The target, an IraD/Gp25-like domain-containing protein from Pseudomonadota, poses a problem of mixed chemistry. Its site combines a helical face of alanines and larger hydrophobic residues, a strand with backbone groups open to hydrogen bonding, and several arginines. A binder has to cover the nonpolar surface while leaving the polar groups with partners or water.

Target sequence: MPASVGINRQVGRPLTGWEHVEQSIAVILTTPIGSRVMRREFGSEVPALIDRPMTNRVILAVYAATANALRRWEPRFRLTRCQLQQASLTGELSIALFGTYYPSGHLGDFTPDRSEMTSVVSLGRAA

Starting minibinder, 87 residues: DREIEEEFKGAKVVEVGNIALFITPDGDAYVYAHDEKGNSALRLIPDYAKKSVEEVAKIIAAFAKYVREGKVDEVKSADELLNVPFN

Every structure and outcome here is a computed view of the interface, and none comes from an experiment. Each design is made from and compared with the incumbent, the best design so far, which at first is the starting minibinder.

## Position 15

Is any binding benefit predicted from glutamine in place of the binder's Glu15?

No benefit and no harm, so the incumbent stays. Glutamate, on the first strand, rests against target Leu60, whereas glutamine only grazes it, and binder Ile4 loses contact with target Arg57. The negative charge appears dispensable in this setting.

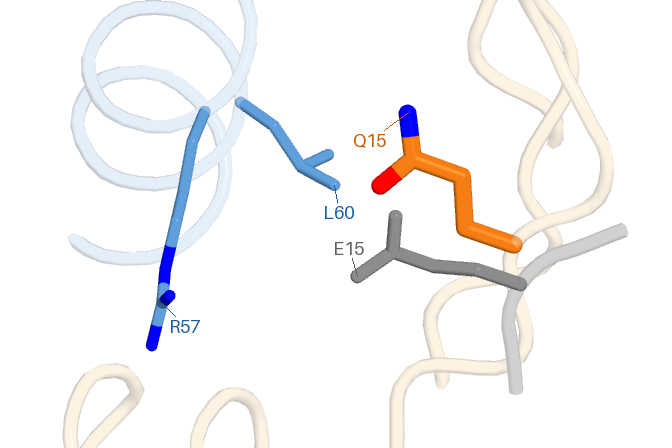
Glutamine in place of Glu15 near target Arg57 and Leu60, with the old side chain gray, the new one orange and target residues blue. Each close-up shows one of several predicted models, with close polar atoms joined by dashes; the text goes by what most predictions agree on, which may be fewer bonds.

## Positions 8 and 32

Do tyrosine in place of Phe8 and tryptophan in place of Tyr32 give the binder better predicted affinity than the incumbent has?

No, predicted affinity is poorer, and both edits are dropped. Phe8 covers target Leu60, Ala61 and Ala64, but tyrosine keeps only the alanines. Tryptophan retains Tyr32's contacts with target Leu60 and Tyr63 and adds Asn56. Either enlarged side chain might fit the helix less well.

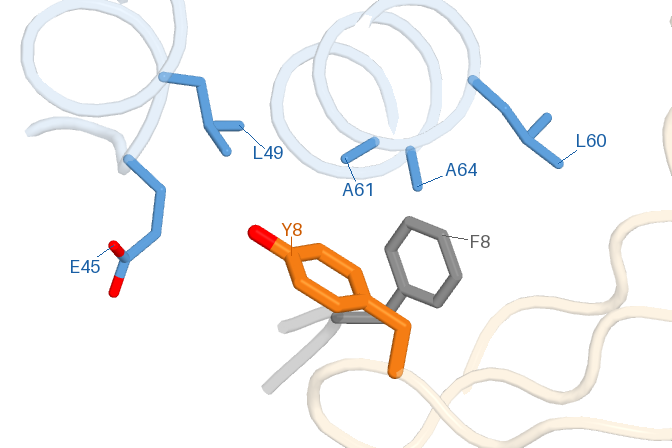
Tyrosine in place of Phe8, with target Leu60, Ala61 and Ala64.

## Position 30

Should a binder with valine in place of Tyr30 be expected to bind worse than the incumbent?

Yes, far worse in the prediction, and the tyrosine stays. From the third strand, Tyr30 lies against target Ala67 and Leu79 and hydrogen-bonds to the Leu79 backbone. The valine design cannot be placed reliably on the target, so its contacts are unknown. Valine is plausibly too short to reach both helix and strand.

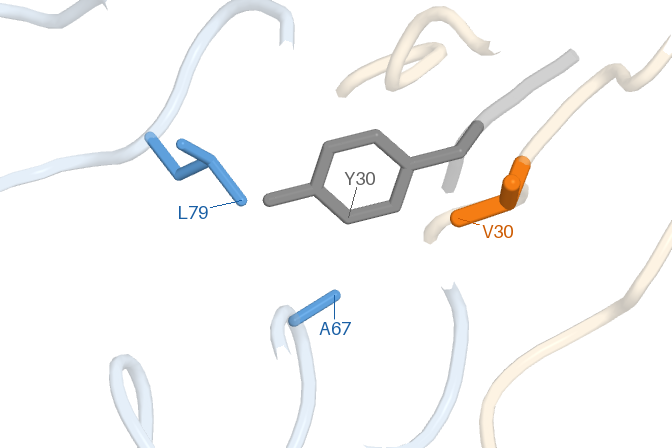
Valine in place of Tyr30, with target Ala67 and Leu79.

## Position 7

Does alanine in place of the binder's Glu7 bring any predicted binding benefit?

Yes, a large predicted benefit, and this design becomes the incumbent. Glutamate, on the first helix, hardly meets target Ala61. Alanine sits against it and makes a backbone hydrogen bond to target Asn68. Binder Asp1 also gains a salt bridge with target Arg52, and binder Glu6 meets target Glu45. Removing a long, charged side chain probably lets the helix settle closer.

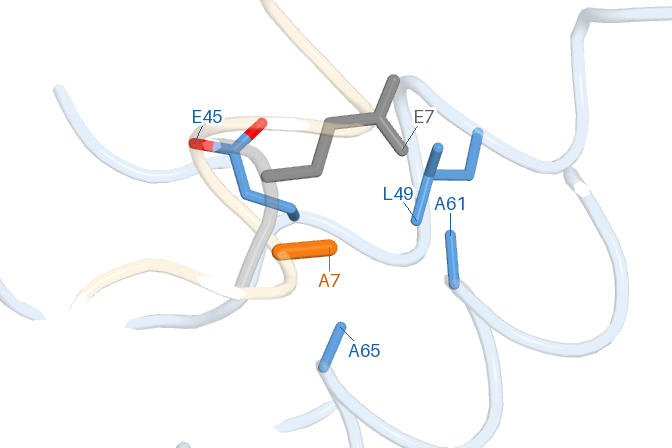
Alanine in place of Glu7 near target Glu45, Leu49, Ala61 and Ala65, with the old binder laid onto the new pose.

## Positions 7 and 20

Do serine in place of Ala7 and serine in place of Ala20 improve the binder's computed affinity?

No, computed affinity is far poorer, and both alanines stay. Ser7 keeps the contacts with target Ala61 and Asn68, while Ser20, on the second strand, nearly loses alanine's contact with target Leu60. New packing elsewhere, on target Arg57 and Ile59, does not compensate. A hydroxyl may be costly to bury against nonpolar surface, though either edit could be responsible.

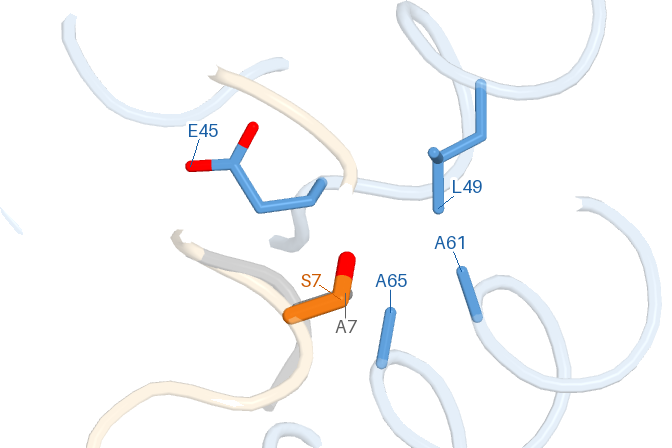
Serine in place of Ala7, with target Glu45, Leu49, Ala61 and Ala65.

## Positions 4 and 26

With glutamine in place of Ile4 and tryptophan in place of Asp26, is the binder expected to bind worse than the incumbent?

No, it is expected to bind about the same, and neither edit is kept. Ile4's packing against target Arg57 and Ala61 gives way to glancing contacts. At loop position 26, tryptophan gives up a salt bridge with target Arg71 but lies against target Asn68, Arg71 and Arg72. The edits may each be neutral, or they may cancel.

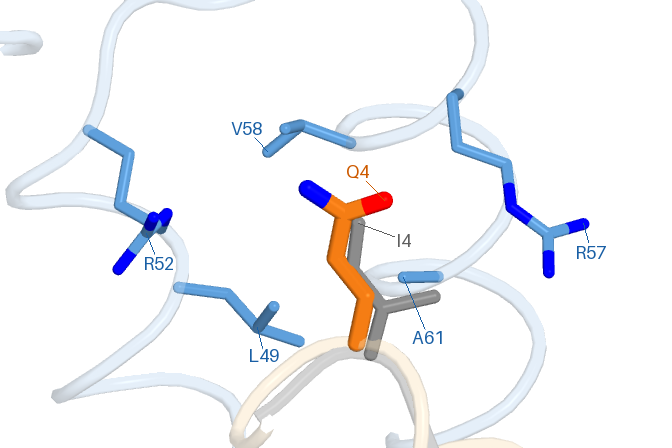
Glutamine in place of Ile4, with target Leu49, Arg52, Arg57, Val58 and Ala61.

## Position 32

Is there any modelled binding benefit from glutamine in place of the binder's Tyr32?

None. It is a large predicted liability, and the incumbent stands. Both side chains reach from the third strand to target Leu60 and Tyr63, so the contacts alone do not explain the result. A broad, rigid ring presumably covers this hydrophobic patch better than a flexible amide does.

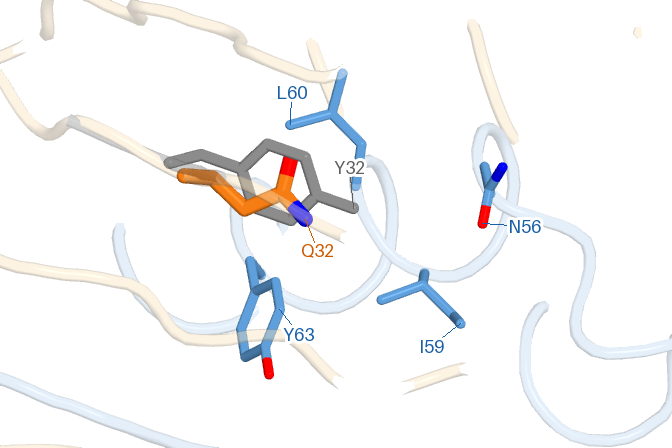
Glutamine in place of Tyr32, with target Asn56, Ile59, Leu60 and Tyr63.

## Position 40

Does histidine in place of Ser40 give the binder better predicted affinity than the incumbent has?

Yes, predicted affinity is better, and His40 joins Ala7 in the incumbent. Serine, on the fourth strand, touches and hydrogen-bonds to target Tyr63. Histidine loses a backbone hydrogen bond there but keeps the side-chain one, and extends the packing to target Ile59 and Leu84. The ring likely fills space that serine leaves empty. Elsewhere, binder Lys9 gains a backbone hydrogen bond to target Asn68, and target Arg71 exchanges binder Asp26 and Asp28 for Thr24.

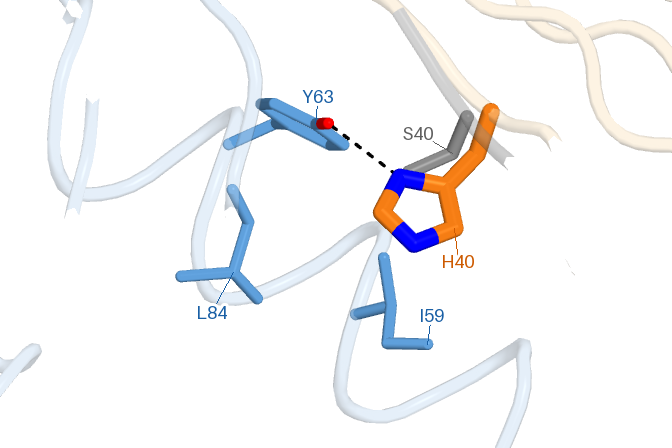
Histidine in place of Ser40, with target Ile59, Tyr63 and Leu84.

## Positions 8 and 43

Should we expect weaker binding from a binder with aspartate in place of Phe8 and tyrosine in place of Arg43?

Yes, predicted binding is far weaker, and the pair is dropped. Of Phe8's partners, target Leu60, Ala61 and Ala64, aspartate only brushes the last, and binder Ala7 also loses target Ala61. Tyrosine touches target Arg81 as Arg43 does, without the like charge. The contacts point to the loss of the Phe8 ring, although that edit is not tested alone.

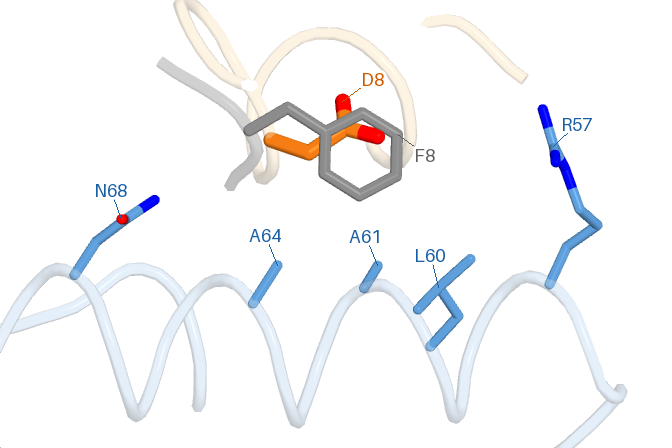
Aspartate in place of Phe8, with target Leu60, Ala61 and Ala64.

## Positions 22 and 43

Is any binding benefit computed for isoleucine in place of the binder's Phe22 together with leucine in place of Arg43?

Yes, there is a computed benefit, and both edits enter the incumbent. On the second strand, Phe22 meets target Ala64, Ala67 and Asn68, whereas isoleucine meets Leu60 and Ala64. Leucine keeps the contact with target Arg81 while removing a positive charge beside it. Binder Tyr32 gains a hydrogen bond to the backbone of target Asn56, and binder Val72 reaches target Arg81 and Gln83. Less repulsion, a closer fit or both may account for the gain.

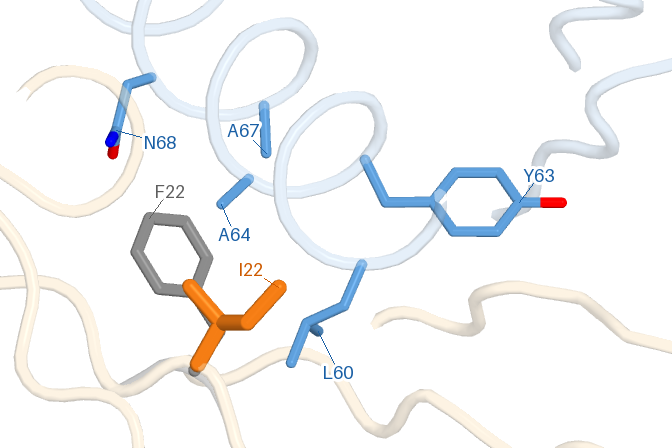
Isoleucine in place of Phe22, with target Leu60, Ala64, Ala67 and Asn68.

## Position 42

Does methionine in place of Leu42 raise the binder's modelled affinity above the incumbent's?

No, modelled affinity is poorer, and leucine stays. Both residues touch target Tyr63 and Cys82 and pair with the Cys82 backbone, so the local contacts offer no explanation. Farther away, binder Lys9 and Gly10 lose backbone hydrogen bonds to target Asn68 and Arg71, and that arginine leaves binder Thr24 for Asp26 and Asp28. The longer side chain may shift how the binder sits.

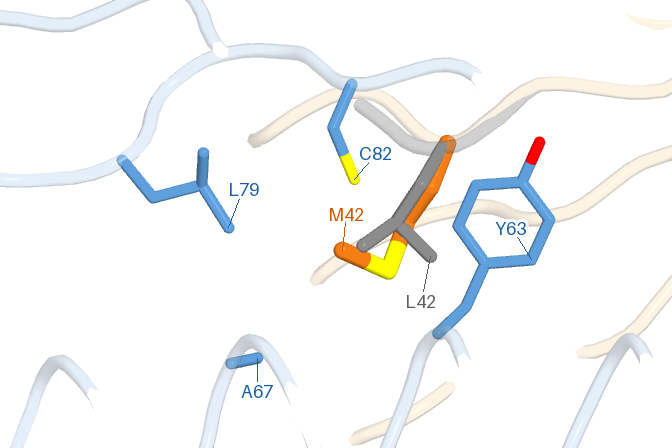
Methionine in place of Leu42, with target Tyr63, Ala67, Leu79 and Cys82.

## Positions 32 and 40

Is a binder with isoleucine in place of Tyr32 and glutamate in place of His40 predicted to bind worse than the incumbent?

Yes, it is predicted to bind far worse, and neither edit is kept. Isoleucine still touches target Leu60 and Tyr63 but loses Ile59 and the hydrogen bond to Asn56. Glutamate holds target Tyr63 and adds a backbone hydrogen bond to Gln83, yet loses Ile59 and Leu84. Removing both rings probably uncovers hydrophobic surface, though each edit's share is unknown.

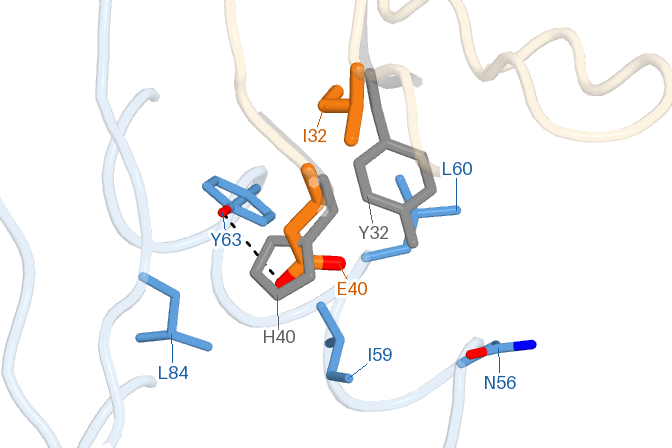
Isoleucine in place of Tyr32 and glutamate in place of His40, with target Asn56, Ile59, Leu60, Tyr63 and Leu84.

## Position 46

Can any binding benefit be expected from alanine in place of the binder's Pro46?

Neither benefit nor harm is predicted, and the incumbent is unchanged. Either residue in this loop only skims target Arg78, which suggests there is little interaction here to lose.

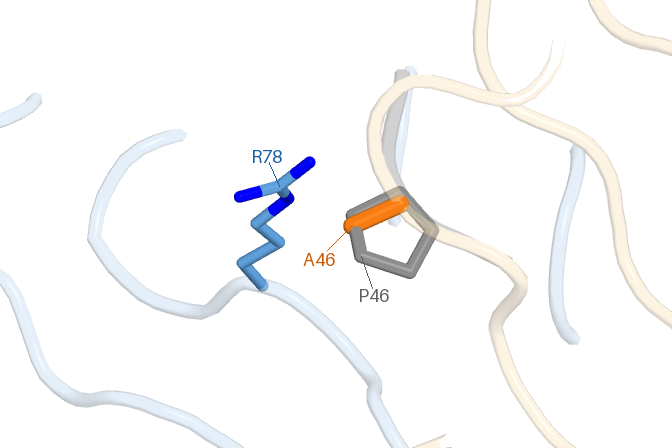
Alanine in place of Pro46, with target Arg78.

## Position 25

Does asparagine in place of Pro25 give the binder better computed affinity than the incumbent has?

No, computed affinity is poorer, so proline remains. Proline rests against target Arg71, while asparagine merely grazes target Asn68. The backbone hydrogen bonds from binder Lys9 and Gly10 disappear, as does the packing of binder Thr24. Proline's rigidity may hold this loop in a shape that suits the target's arginine.

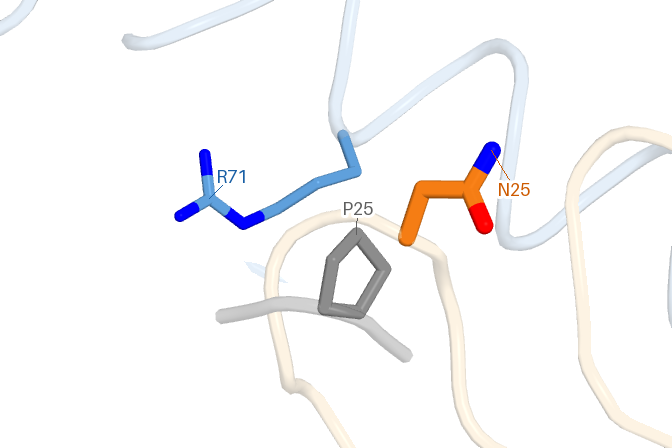
Asparagine in place of Pro25, with target Arg71.

## Position 44

Should tyrosine in place of the binder's Leu44 be expected to weaken binding?

Yes, expected binding is weaker than the incumbent's, and the edit is dropped. On the fourth strand, tyrosine preserves leucine's packing and backbone pairing with target Thr80 but loses target Arg78. Binder Lys9, Gly10 and Thr24 again lose their contacts. The ring may be too bulky for this part of the strand edge.

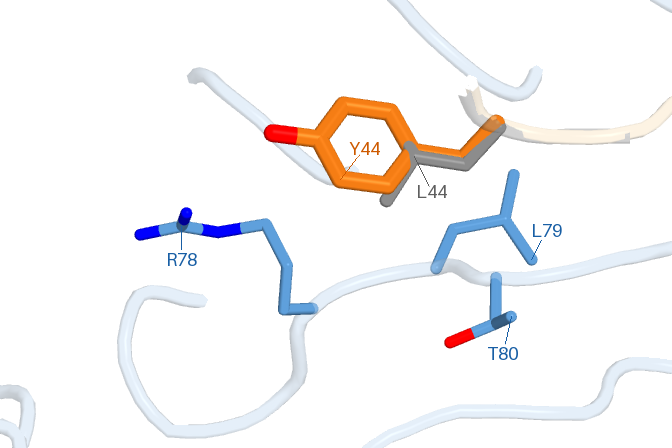
Tyrosine in place of Leu44, with target Arg78, Leu79 and Thr80.

## Positions 6 and 15

Is any binding benefit predicted from isoleucine in place of the binder's Glu6 along with aspartate in place of Glu15?

None. The pair is a predicted liability and is set aside. Isoleucine keeps the contact with target Glu45 and removes a like charge. Aspartate still touches target Leu60 but lacks the salt bridge that Glu15 makes with target Arg57 in this incumbent. Its shorter reach may outweigh any relief at position 6, but the two effects cannot be separated.

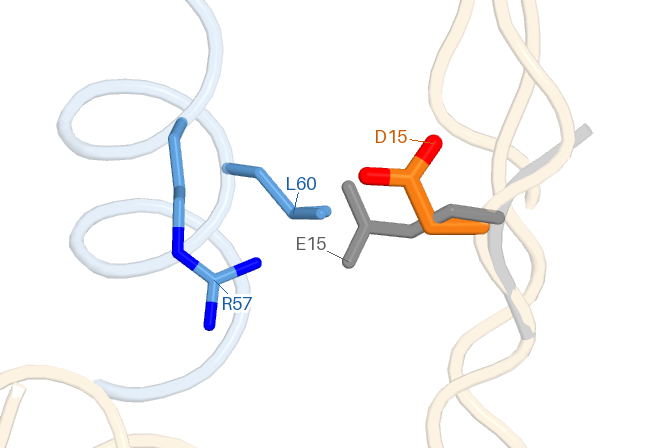
Aspartate in place of Glu15, with target Arg57 and Leu60.

## Position 30 again

Does phenylalanine in place of Tyr30 give the binder better modelled affinity than the incumbent has?

No, modelled affinity is about equal, and tyrosine stays. Phenylalanine keeps the packing against target Ala67 and Leu79 without the hydrogen bond to the Leu79 backbone. Set beside the valine design, this suggests that the ring matters much more than its hydroxyl.

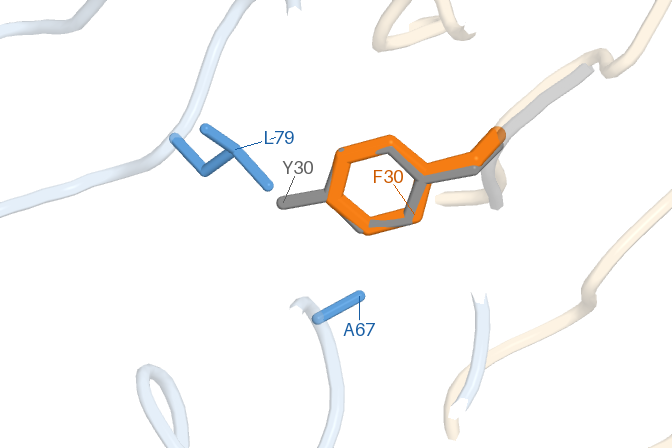
Phenylalanine in place of Tyr30, with target Ala67 and Leu79.

## What the target wants

The best design overall carries alanine in place of Glu7, isoleucine in place of Phe22, histidine in place of Ser40 and leucine in place of Arg43. It is predicted to bind far better than the starting minibinder, and its interface is modelled with confidence.

Its sequence: DREIEEAFKGAKVVEVGNIALIITPDGDAYVYAHDEKGNHALLLIPDYAKKSVEEVAKIIAAFAKYVREGKVDEVKSADELLNVPFN

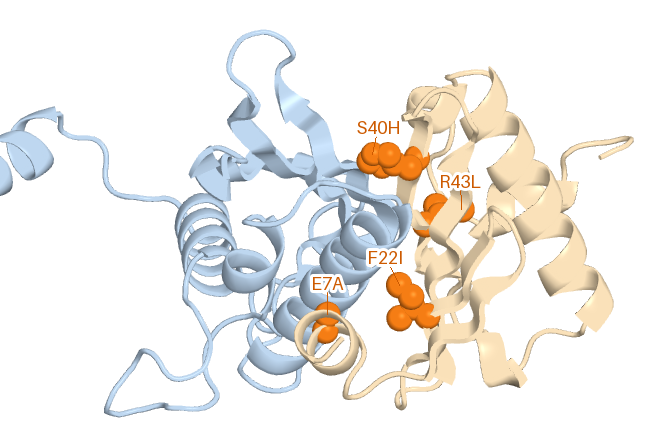
The whole final complex, with the target pale blue, the binder pale orange and the side chains that differ from the start as orange spheres.

The predictions favor close, largely nonpolar cover of the target helix. The clearest evidence comes from single edits to the binder: a small alanine at 7 against target Ala61, an aromatic ring at 30 across target Ala67 and Leu79, tyrosine at 32 over target Leu60 and Tyr63, and histidine at 40 reaching target Ile59, Tyr63 and Leu84. They also favor leucines at binder positions 42 and 44, where the backbones pair, and proline at 25 beside target Arg71. Paired edits give less certain support to binder Phe8, Ala20, Ile22 and Leu43, and to a side chain of glutamate's length at 15.

The predictions go against removing the rings at binder positions 30 and 32, putting longer or bulkier residues at 42 and 44, and probably placing polar groups at 7, 8 or 20 or a positive charge beside target Arg81. Salt bridges to target Arg71 are no sure sign of progress, since several poorer designs gain them while losing the backbone hydrogen bonds from binder Lys9 and Gly10.